Side-chain preferences of a nanobody against a DUF4258 domain-containing protein

An aspartate on one helix of the target offers its carboxylate to the binder, close to a tyrosine, a phenylalanine and a leucine that provide a largely nonpolar surface. The target is a DUF4258 domain-containing protein from unclassified Betaproteobacteria, and the binder is a nanobody of 126 residues. All structures and changes in binding described here come from computation, not from experiment.

Target sequence: MEVAAMATYFTEHARARMQQRGISAAAIDMLLSYGRTSHDHHGGEIVFFDKAARERLAKQDPAAARLARTYAVLGSDGMVVTVGHRYRRIRH

Starting nanobody: QVQLVESGGGLVQAGDSLRLSCAASGRTSSTRIMAWFRQAPGKEREFVAAITMIGGTTYYADSVRGRFTISKDNAKNTVNLRMNSLKSEDTAIYYCAAGPRLRPDGAEEESDYAYWGQGTQVTVSS

Residues are numbered sequentially along each chain, not by an antibody scheme. In the starting model, CDR2 hydrogen-bonds to the aspartate, target D29, through T52 and the backbone of G55, while its M53 and I54 lie against target Y9. CDR1 reaches Y9, L32, D77 and G78 of the target, CDR3 meets S33, and framework residue N74 rests on A5. Each design is made from, and compared with, the best sequence so far, called the parent sequence.

For binding to the target, T57→Y is predicted to be harmful. T57 of CDR2 only grazes target D29, and with tyrosine in its place the complex cannot be modelled with confidence. So marginal a contact does not explain the loss, although a large ring may be hard to accommodate beside the aspartate.

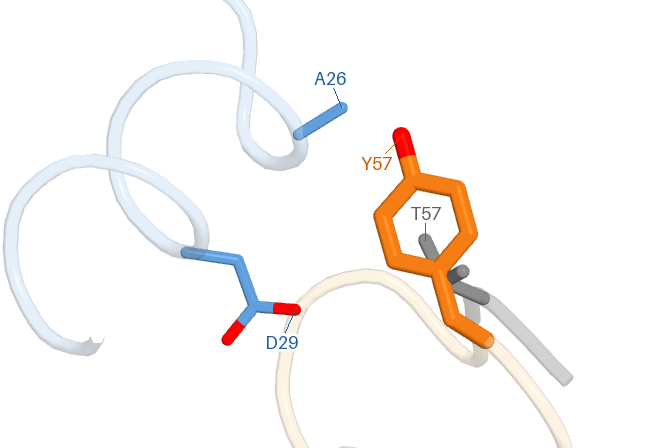
T57→Y near target A26 and D29, with the old side chain in gray, the new one in orange and target residues in blue. Only one of the repeated predictions is pictured each time, with dashes for its possible hydrogen bonds; the description keeps to bonds found in a majority of the models.

The model says that L102→P leaves the interface about as strong as before. In CDR3, leucine rests against target S33, whereas proline leans on target L32 and hydrogen-bonds to S33 through its backbone. One nonpolar contact appears to stand in for another, and the parent sequence is retained.

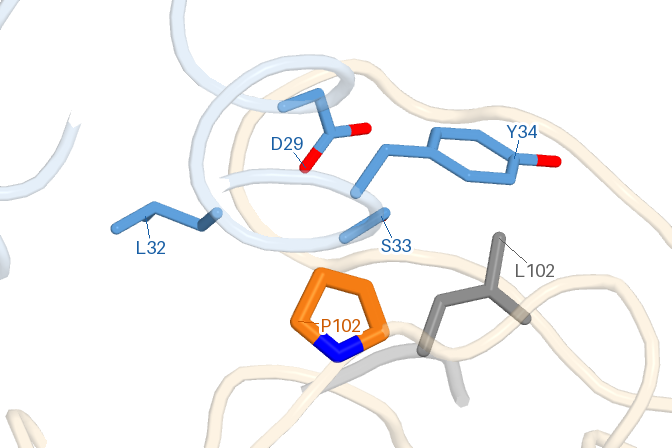
L102→P with target D29, L32, S33 and Y34.

Once I54→L + G55→R are in the sequence, affinity is expected to be lower. In the parent, I54 nestles among target M1, Y9, F10, A25 and D29, and the G55 backbone bonds to D29. The variant has no reliable placement. Leucine branches differently from isoleucine, and arginine lacks the backbone freedom of glycine, so either could be responsible.

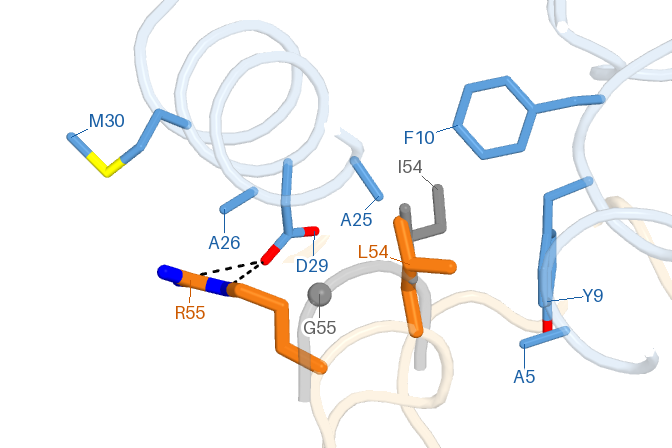
I54→L + G55→R beside target Y9, F10, A25 and D29.

Relative to the parent sequence, I54→F + G55→N seems in the model to disfavor complex formation. No dependable arrangement replaces the nonpolar contacts of I54 or the bond from G55 to target D29. Phenylalanine keeps the hydrophobic character and asparagine often substitutes for glycine in turns, so broad chemical similarity appears insufficient for at least one of these positions.

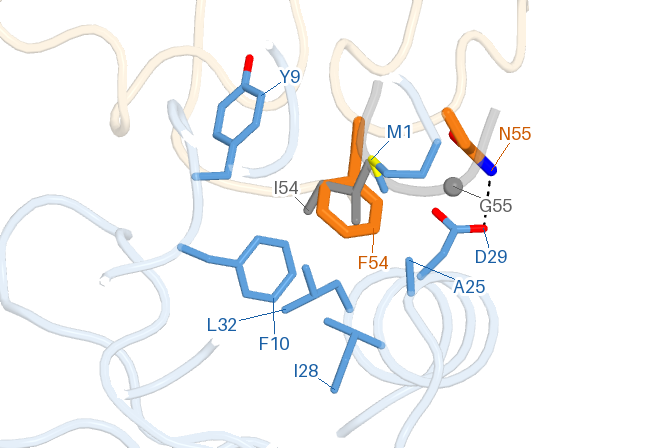
I54→F + G55→N among target Y9, F10, I28, D29 and L32.

The pair T28→Q + M53→K is computed to be detrimental to binding. T28 of CDR1 brushes target T8 and Y9, M53 lies against Y9, and the variant's position on the target is uncertain. Lysine puts a charge where an uncharged side chain covered an aromatic ring, a plausible cost that cannot be separated from the effect of glutamine.

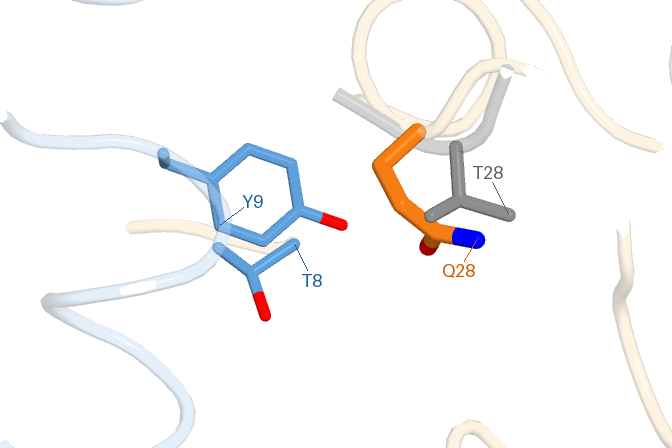
T28→Q near target T8 and Y9, with the variant laid onto the earlier design's pose.

According to the model, M53→V + R101→Y weakens the interface. The substitutions shorten the side chain against target Y9 and replace a CDR3 arginine that only skims target L32. No trustworthy complex emerges, so the contacts cannot show which change matters.

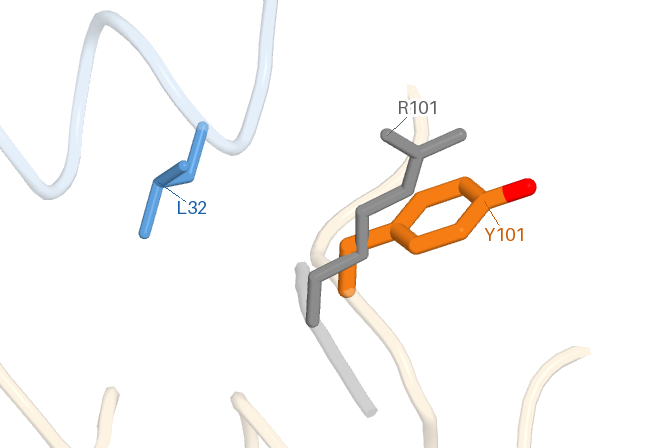
R101→Y beside target L32.

With T52→N in place, predicted affinity falls. The threonine hydrogen-bonds to target D29, and the asparagine variant finds no convincing fit. An amide can also donate a hydrogen bond, but its reach and geometry differ from those of the threonine hydroxyl, which suggests that the aspartate needs a precisely placed donor.

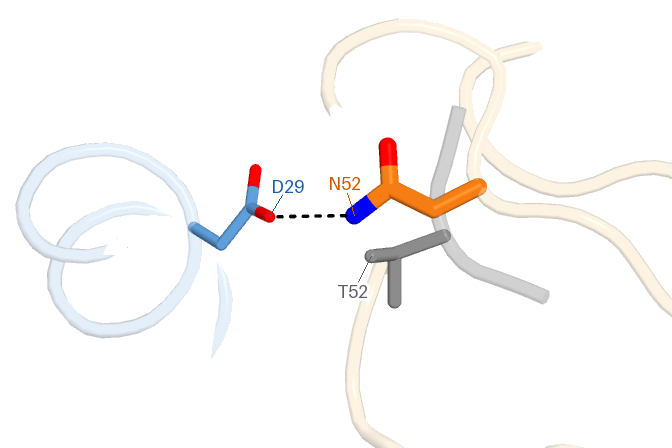
T52→N beside target D29.

Compared with the parent, I54→N appears in the computation to work against complex formation. A polar amide replaces the hydrocarbon that sat against target Y9, F10 and A25, and the binding mode becomes uncertain. Since this substitution is made alone, it supports the inference that position 54 needs to cover that surface with a nonpolar group.

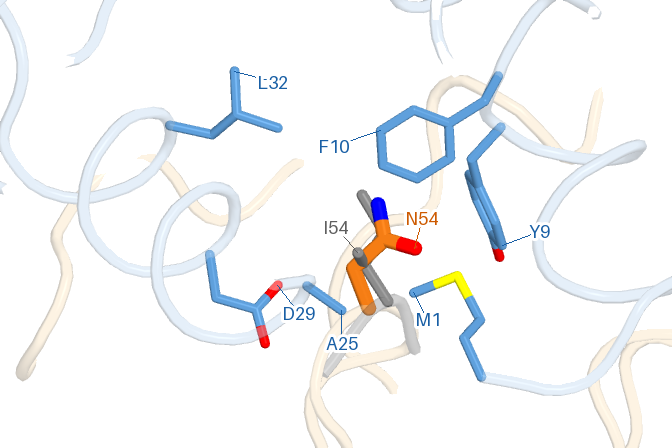
I54→N near target Y9, F10, A25 and D29, with the variant laid onto the earlier design's pose.

For target binding, M53→V + G106→L is predicted to be beneficial, and this design becomes the parent sequence. Valine keeps the contact with target Y9, while position 106 in CDR3 has no persistent contact before or after. Elsewhere, binder S29 gains target M79, I54 gains target I28, and R103 bonds to the backbone of target S33. Binder T31 loses its backbone bond to Y9, and binder R32 loses contact with that tyrosine.

Valine at 53 is therefore tolerated in this context, which casts suspicion on R101→Y in the earlier pairing. Neither of the present substitutions can be credited alone.

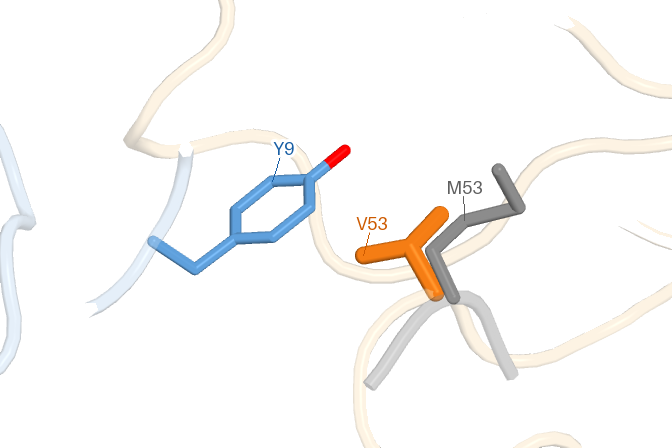
M53→V beside target Y9.

The model indicates that T31→F strengthens the interface, and the substitution is carried forward. Threonine and phenylalanine alike make only glancing contact with target Y9, and the bond from binder R103 to target S33 disappears. The contacts do not account for the gain, which may arise from the conformation of CDR1.

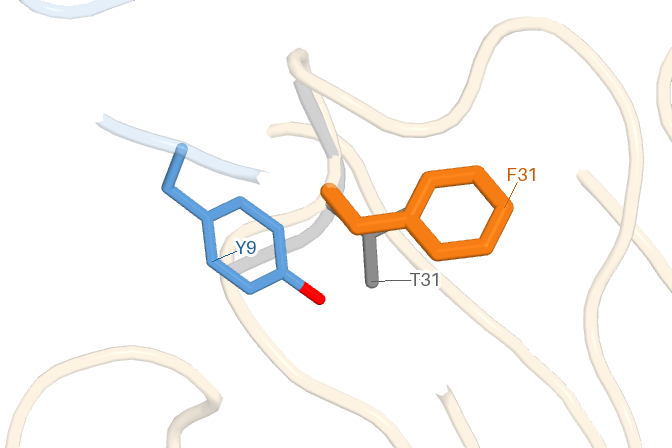
T31→F beside target Y9.

Once L102→T is introduced, affinity is expected to drop. In the current parent, the leucine spans target D29, L32 and S33. Threonine touches and hydrogen-bonds to S33 but gives up the others, and binder G55 loses its bond to D29. Given the neutral result for proline in an earlier parent, nonpolar coverage of this helix seems more valuable than a new polar bond.

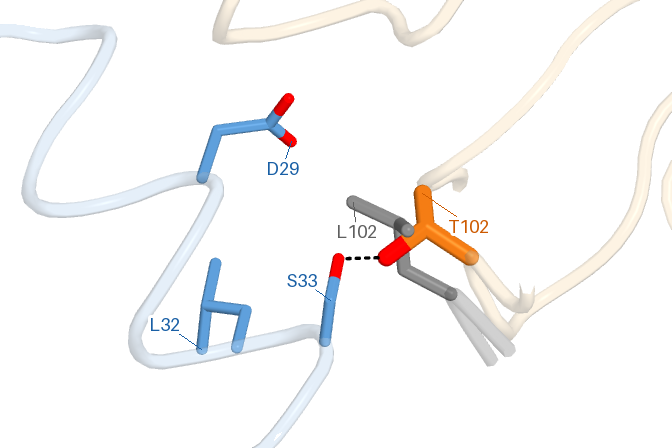
L102→T with target D29, L32 and S33.

Relative to the parent sequence, R32→Y + G55→R is modelled as strongly disfavoring the complex, which can no longer be placed with confidence. Binder R32 had lain along target L32 and bonded to the backbone of target G78, a double role suited to a long chain with a polar tip. Tyrosine may be unable to reproduce it, but the simultaneous replacement of G55, a partner of target D29, confounds that reading.

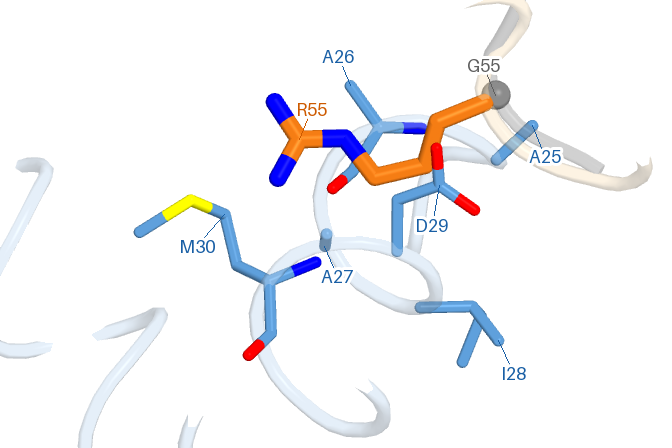
G55→R near target A25, A26 and D29, with the variant laid onto the earlier design's pose.

For binding, I54→Y + L102→Q is computed to be very harmful. Tyrosine keeps the contacts that isoleucine now makes with target M6, Y9 and F10, but exchanges A25 and I28 for L32 and V80. Glutamine still touches target L32 and forms hydrogen bonds with D29 and S33. Binder T57 gains a bond to D29, and binder N74 and N77 engage Y9, while the bond from G55 to D29 is lost.

Added hydrogen bonds thus do not guarantee a better prediction. The larger ring, the polar glutamine or both may shift CDR2 from its preferred seat.

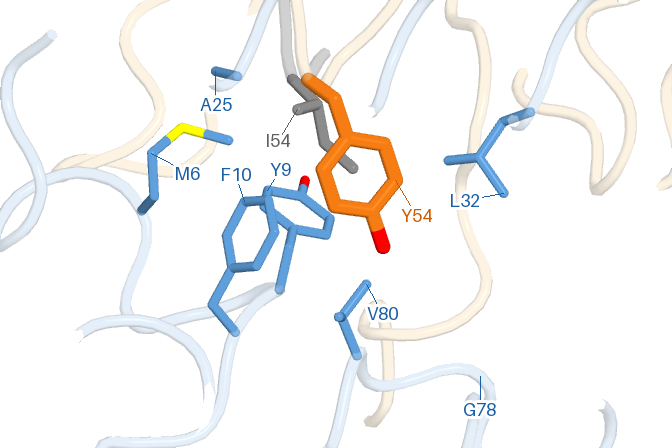
I54→Y among target M6, Y9, F10, A25, L32 and V80.

In the model, G99→S + A107→V strengthens the interface, and the pair enters the parent sequence. Neither CDR3 position makes lasting contact with the target before or after, and the only contact change is that binder I54 leaves target M6. Replacing glycine and adding a branched side chain might restrain the loop, but this is conjecture and the two effects are not separated.

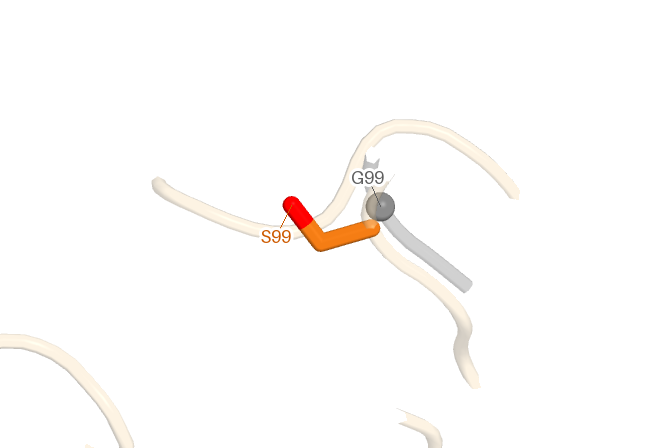
G99→S, with no target residue close enough to be drawn.

With G55→D in the sequence, predicted affinity is far lower, and no credible complex is obtained. The glycine backbone had bonded to target D29, so the substitution probably brings two negative charges together. Designs with arginine or asparagine here also fared worse, albeit alongside other substitutions, which suggests an additional need for glycine's small size or flexibility.

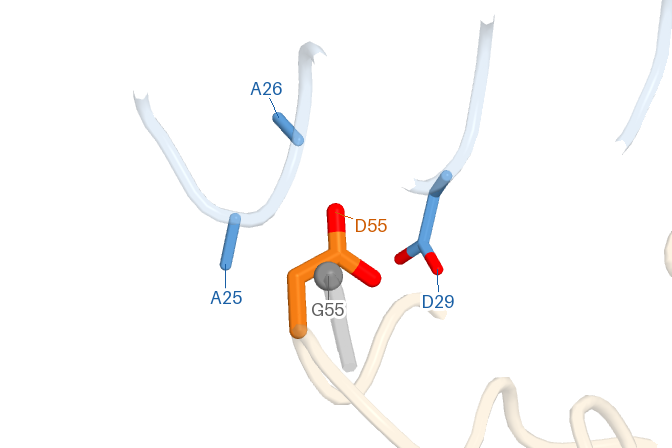
G55→D near target A25, A26 and D29.

Against the parent, S30→P + F31→K seems in the model to disfavor complex formation severely, leaving the binder's placement unresolved. Binder S30 had formed a main-chain hydrogen bond with target D77, and F31 had lightly touched Y9. Proline has no amide hydrogen and restricts the backbone, so it could disrupt that pairing. Lysine also removes the previously favorable phenylalanine, and either change may contribute.

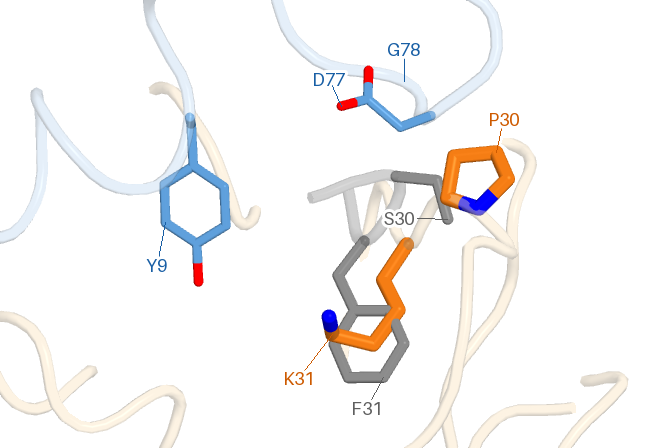
S30→P + F31→K near target Y9, D77 and G78.

The best design overall carries T31→F + M53→V + G99→S + G106→L + A107→V. It is predicted to bind far better than the starting nanobody, although its modelled interface is only moderately confident.

Final nanobody: QVQLVESGGGLVQAGDSLRLSCAASGRTSSFRIMAWFRQAPGKEREFVAAITVIGGTTYYADSVRGRFTISKDNAKNTVNLRMNSLKSEDTAIYYCAASPRLRPDLVEEESDYAYWGQGTQVTVSS

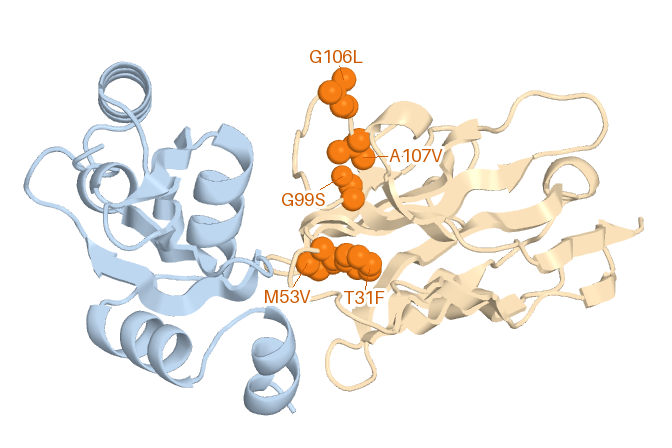
The final complex, with the target in pale blue, the binder in pale orange and side chains that differ from the start as orange spheres.

Against this target, the predictions favor a closely fitted CDR2. Threonine at binder position 52 and glycine at 55 hydrogen-bond to target D29, an uncharged, nonpolar residue at 53 covers Y9, and isoleucine at 54 fits against Y9, F10, A25 and I28. On one side, binder S29 and S30 bond to the backbone of target D77, and binder R32 bridges target L32 and G78. On the other, a nonpolar residue at binder position 102, together with P104, covers the helix from target D29 to Y34.

The predictions argue against replacing G55, especially with an acid, against amides at 52 or 54, against tyrosine at 57, and against trading nonpolar contact at 102 for hydrogen bonds. More tentatively, they discourage large rings at 54 and 101, a charge at 53 and proline at 30. They favor keeping the central contacts while refining their surroundings, with phenylalanine at 31 and, as part of paired substitutions, larger residues at CDR3 positions that have no steady contact with the target.